Fitting a nanobody to a bacterial CobW C-terminal domain

A phenylalanine juts from a helix of this target, a bacterial CobW C-terminal domain-containing protein. Around it lie leucine, methionine and several arginines, and nearby a strand runs into an acidic loop. A 124-residue nanobody was mutated against this site, with each step made on, and compared with, the running best. All structures and binding effects here came from computation rather than experiment.

Target sequence: MGNLGAMGDGELRGAGGMGAEMGLFKERKWEHDLAERSRARFLVRGLLGCTCPEEIFDHYQVRQQVIGSLPAVELMMGDRLLVWIIDGDKIAEPEQTLGRLLHAGRTERDGRGLNRFRLVVVGDFLSWEKQWAHLAEEMDPKVHLHVLPDMEDQCHVKQK

Starting nanobody: QVQLQESGGGLVQAGGSLRLSCTVSGRTGEYDAVGWFRQAAGKGREFVAAMYWVVGWTYHTDSVKGRFTISKDSAKNTMYLQMNSLKPEDTAVYYCAHGKNGRYFRNEDYVDNWGQGTQVTVSS

Positions are numbered sequentially along each chain, not by an antibody scheme. The phenylalanine is the target's F42. At the start it was surrounded by the binder's Y31 from CDR1 and Y52, V55 and W57 from CDR2. The binder's G56 and T58 made backbone hydrogen bonds to the target's Q154 and E152, and its E30 formed a salt bridge with the target's R41.

The first step changed Y to R at position 52 in CDR2 and R to Y at position 106 in CDR3. Predicted affinity fell steeply, and the starting design was kept. Y52 had rested against the target's F42, L47 and M151, and R106 against its P149. The variant could not be placed reliably, so its contacts are unknown. Burying a charge in that oily patch was probably costly, though either mutation could have contributed.

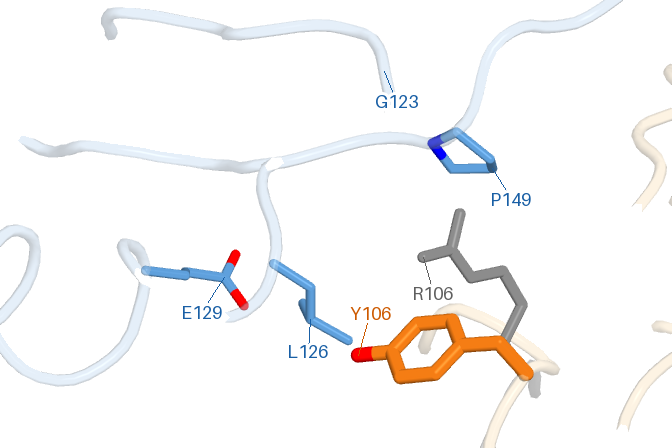
R to Y at position 106, overlaid on the earlier pose near the target's L126, E129 and P149, with the old side chain gray, the new one orange and target residues blue. Only one of the repeated predictions is pictured each time, with dashes for its possible hydrogen bonds; the text counts only contacts that most of the models share.

Next came Y to F at position 31 in CDR1 and Y to N at position 59 in CDR2. Predicted affinity rose, making this the running best. F31 lay against the target's F42, R45 and G46 just as the tyrosine had, suggesting that the hydroxyl was dispensable. N59 kept the target's P149 but no longer reached M151. The binder's T58 and H60 gained hydrogen bonds to the target's E152, while its framework K72 lost one to Q154. Neither mutation can be credited alone.

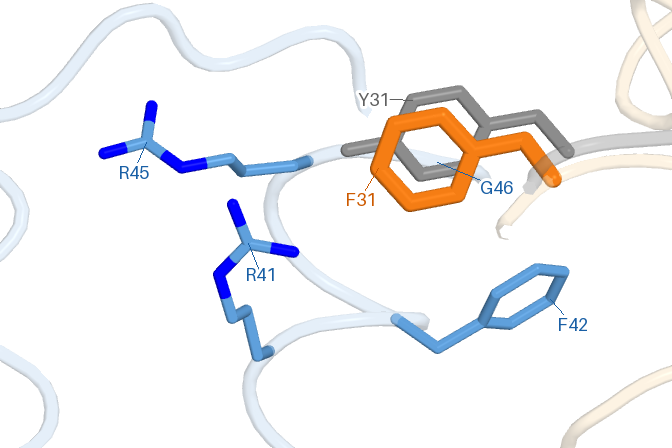
Y to F at position 31, beside the target's R41, F42, R45 and G46.

With Y to G at position 52 and R to L at position 103 in CDR3, predicted affinity fell sharply, and both were discarded. R103 had touched the target's L47 and hydrogen-bonded to its backbone, a bond that a leucine side chain cannot make. Glycine would leave a hollow where the Y52 ring had been. These are inferences, since no dependable pose emerged.

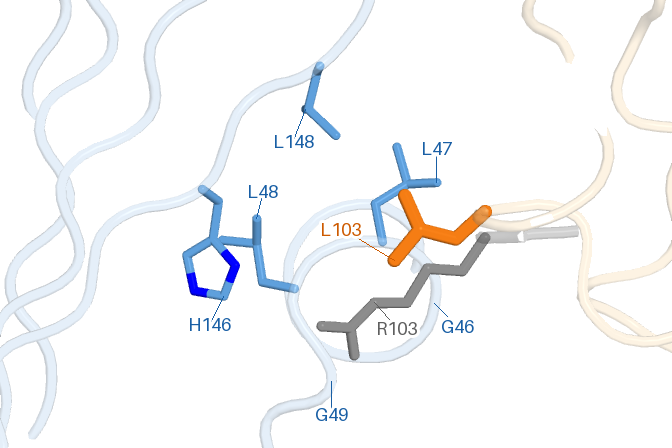
R to L at position 103, overlaid on the earlier pose near the target's L47, H146 and L148.

The fourth step paired Y to V at position 52 with R to Y at position 106. It brought a large fall in predicted affinity and was set aside. Again the binding arrangement was uncertain. Valine is hydrophobic but probably too short to span the target's F42, L47 and M151, although the mutation at 106 remained a possible cause.

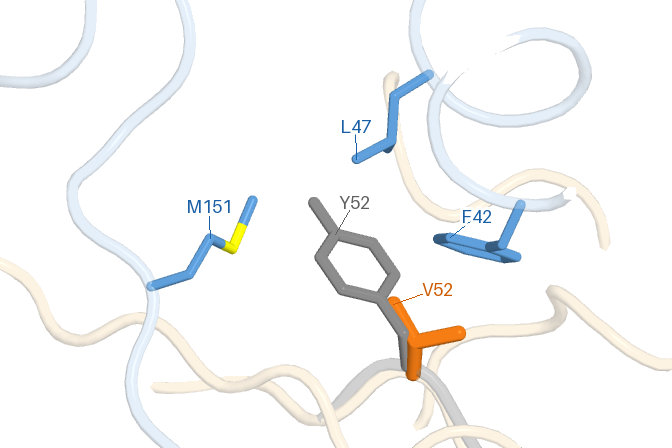
Y to V at position 52, overlaid on the earlier pose with the target's F42, L47 and M151.

V to S at position 54 in CDR2 then came with N to V at position 101 in CDR3. Predicted affinity rose, and both were carried forward. Neither old residue had held a steady contact with the target. S54 only grazed the target's F42, and V101 made no lasting contact in this model, so the contacts do not explain the gain.

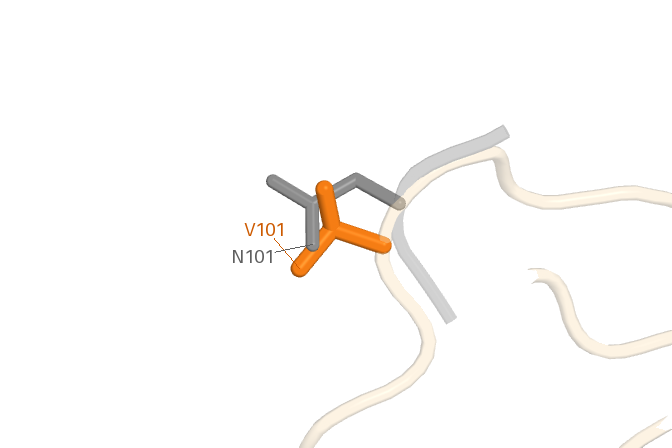
N to V at position 101, with no target residue near enough to be drawn.

Step six made N to Y at position 59, G to T at position 102 and Y to D at position 110. A rise in predicted affinity made this the running best. The restored tyrosine reached the target's M151 again as well as P149, plausibly because a ring covers more nonpolar surface than asparagine does. In CDR3, T102 only brushed the target's L47, as glycine had, and position 110 stayed clear of the interface.

Elsewhere, the binder's W57 gained a hydrogen bond to the target's D153, and its R103 settled against L148. The hydrogen bonds to E152 acquired in step two disappeared, as did a contact between the binder's Y104 and the target's V147. In this design V101 also lay against the target's F42, G46 and L47. The gain belongs to the mutations as a set.

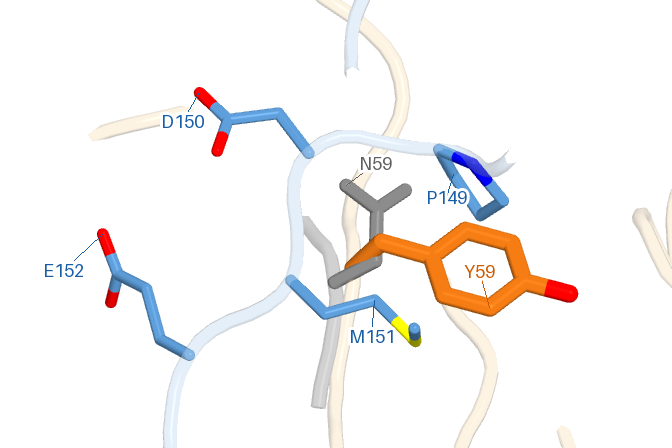
N to Y at position 59, alongside the target's P149, D150, M151 and E152.

The next step combined T to S at position 58, Y to L at position 59 and Y to H at position 104 in CDR3. Predicted affinity fell, leaving the running best in place. S58 and L59 preserved their predecessors' contacts. H104 still touched the target's L126 but lost P149, perhaps because its ring is smaller and more polar than tyrosine's. The binder's K72, bonded to the target's Q154 again in the running best, also let go.

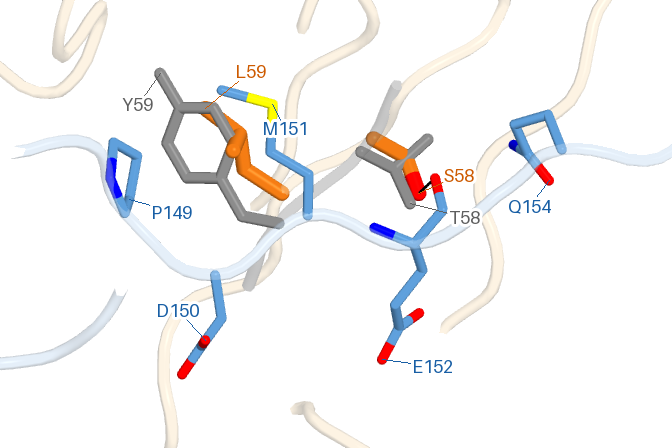
T to S at position 58 and Y to L at position 59, near the target's P149, M151, E152 and Q154.

After Y to Q at position 52 and V to T at position 55, predicted affinity fell a long way, and neither was retained. T55 matched the valine, touching the target's R39 and F42 and keeping a backbone hydrogen bond to R39. Q52 held F42 but lost L47 and M151. The binder's W57 lost its bond to D153, and its R103 came away from L47 and H146. Every replacement of Y52 had accompanied a large fall, suggesting that this patch suits a broad aromatic ring, though none was tested alone.

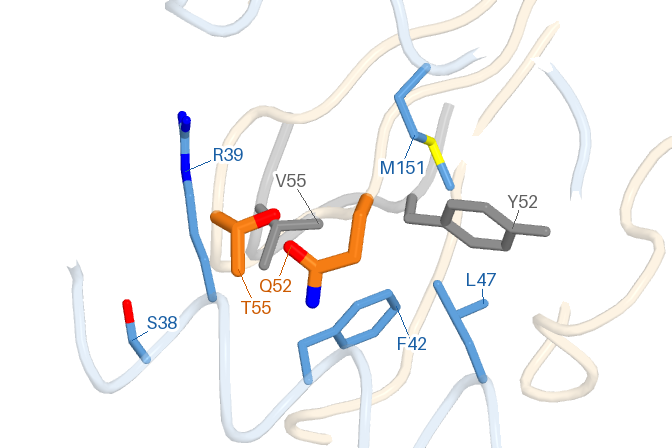
V to T at position 55 and Y to Q at position 52, among the target's R39, F42, L47 and M151.

Step nine changed V to I at position 101, Y to G at position 104 and D to Y at position 110. The result was a fall in predicted affinity, so the running best stood. I101 kept the target's F42 and L47 but lost G46. Glycine gave up the Y104 contacts with the target's L126 and P149, the likeliest cost, while Y110 made no steady contact. The binder's D62 also came close to the target's like-charged D124.

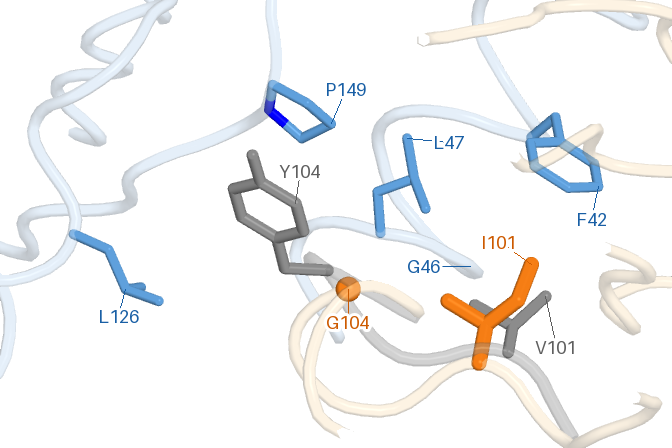
V to I at position 101 and Y to G at position 104, with the target's F42, G46, L47, L126 and P149.

S to T at position 54, W to Q at position 57 and T to W at position 102 were tried together. Predicted affinity fell heavily, and all were dropped. The variant had no trustworthy pose. S54 and T102 had been marginal, but W57 had nestled among the target's W30, R39, F42, L43, L47 and M151 and hydrogen-bonded to D33 and D153. Glutamine probably could not fill that space, though new bulk at 102 may also have interfered.

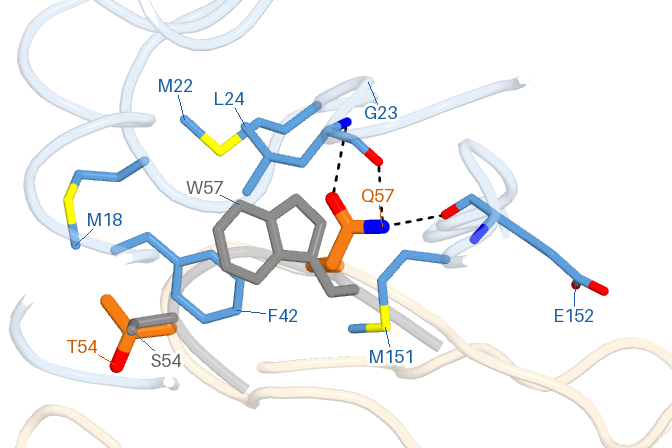
W to Q at position 57 and S to T at position 54, shown with the target's L24, F42, M151 and E152.

V to F at position 55 with W to V at position 57 sent predicted affinity far down, and the pair was rejected. The binder shifted on the target. F55 still touched the target's R39 and F42 but lost the backbone hydrogen bond, and V57 retained only F42 and M151. Bonds from the binder's T58 to the E152 backbone and from K72 to Q154 went too. A ring at 55 apparently could not make up for the one removed at 57.

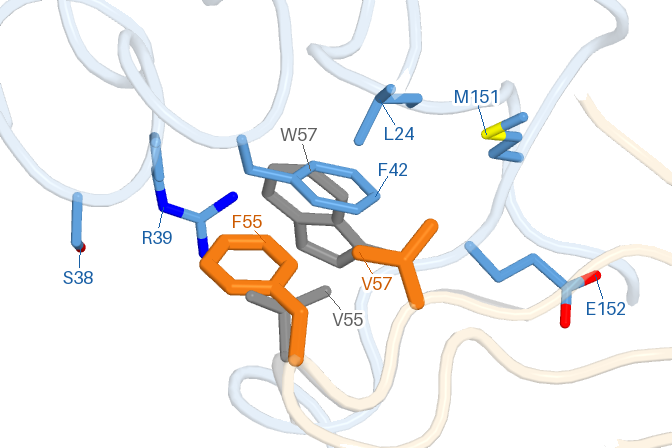
W to V at position 57 and V to F at position 55, with the old binder overlaid on the new pose near the target's R39, F42 and M151.

Step twelve introduced F to W at position 31, G to S at position 56 and T to D at position 58. Predicted affinity fell, and the running best was unchanged. W31 lost the target's R45, while S56 kept its backbone bond to Q154 and added packing there. D58 kept the backbone pairing with the target's E152 but lost threonine's additional hydrogen bond. An aspartate lacks the hydroxyl donor and probably sits poorly beside this acidic loop.

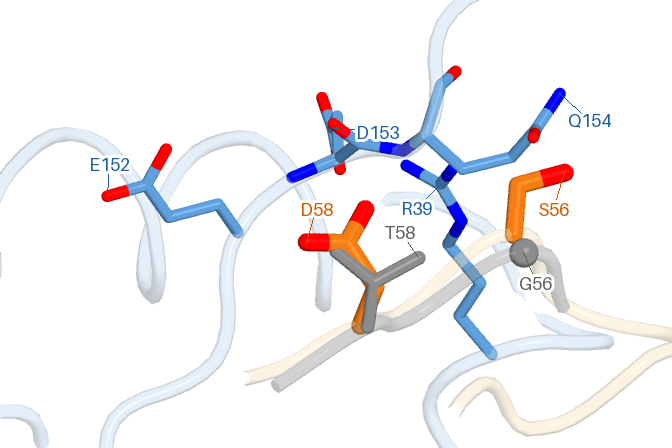
T to D at position 58 and G to S at position 56, beside the target's E152, D153 and Q154.

Then came Y to K at position 59 and V to L at position 101. The fall in predicted affinity was large, and neither was adopted. K59 lost the target's M151, and L101 lost F42 and L47, keeping only G46. The binder's W57 also parted from L43 and D153. Since asparagine had lost M151 in a design that improved, that loss alone seems insufficient. Lysine's charge or leucine's different branching may have mattered.

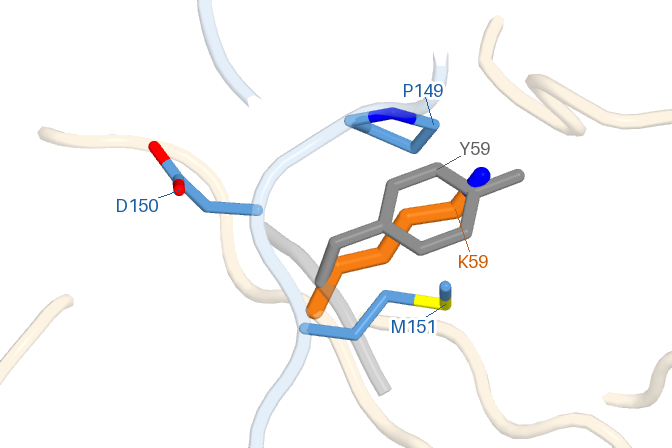
Y to K at position 59, next to the target's P149, D150 and M151.

With G to H at position 56 and T to I at position 102, predicted affinity fell, so the running best remained. H56 kept the backbone bond to the target's Q154 and added packing, while I102 merely skimmed L47. The binder's V101 lost the target's G46, and its Y104 gained V147. These small shifts do not clearly account for the fall.

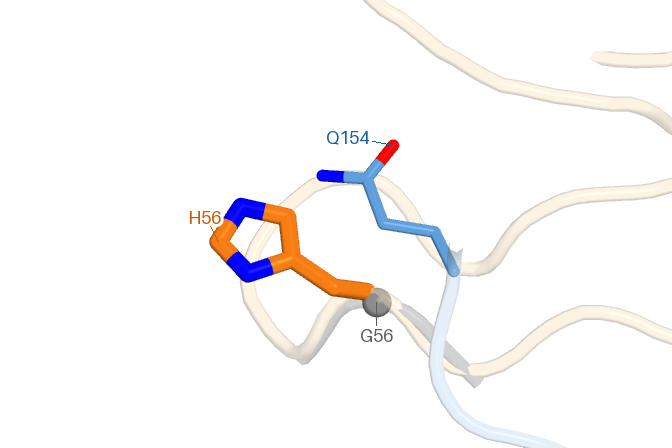
G to H at position 56, beside the target's Q154.

Step fifteen joined E to N at position 30, G to H at position 56 and R to L at position 103. Predicted affinity fell sharply, and the variant was discarded. N30 lost the salt bridge to the target's R41 and only grazed F42. R103 had formed a salt bridge with the target's E129 and lain along L47, H146 and L148, whereas L103 held no steady contact. H56 behaved as before. The lost charge pairs plausibly made this fall deeper than the previous one, despite new contacts from the binder's Y104 to the target's V147.

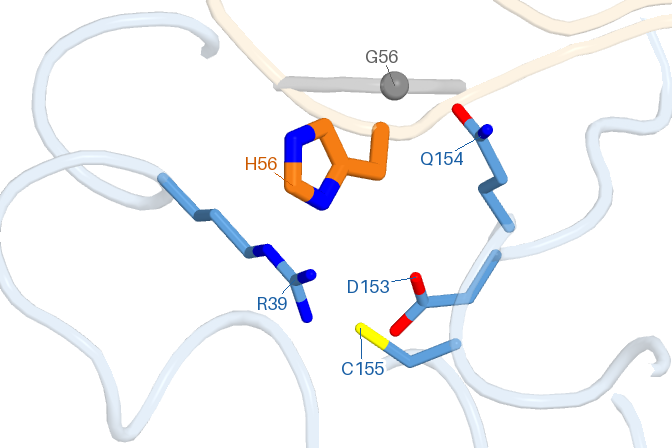
G to H at position 56, with the target's R39, D153, Q154 and C155.

The best design overall was the one from step six, with a confidently modelled interface and a predicted affinity far above the start. It carried Y to F at position 31, V to S at position 54, N to V at position 101, G to T at position 102 and Y to D at position 110.

Final nanobody: QVQLQESGGGLVQAGGSLRLSCTVSGRTGEFDAVGWFRQAAGKGREFVAAMYWSVGWTYHTDSVKGRFTISKDSAKNTMYLQMNSLKPEDTAVYYCAHGKVTRYFRNEDDVDNWGQGTQVTVSS

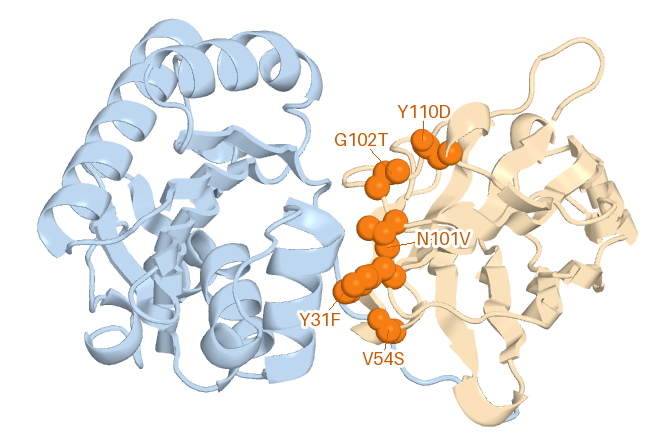
The whole final complex, with the target pale blue, the binder pale orange and side chains that differ from the start as orange spheres.

The predictions favor a binder that covers the target's F42, L47 and M151 with large aromatic rings, tyrosine at 52 and tryptophan at 57, flanked by phenylalanine at 31 and compact valines at 55 and 101. They favor tyrosines at 59 and 104 around the target's P149, and glycine at 56 with threonine at 58 for pairing with the loop from E152 to Q154. At the edges, the binder's E30 and R103 complement the target's R41 and E129. Because mutations always came in groups, each preference is an inference. The changes to avoid appear to be shrinking the rings at 52, 57 or 104, enlarging 56 or 101, placing an acid at 58, and removing the charges at 30 and 103.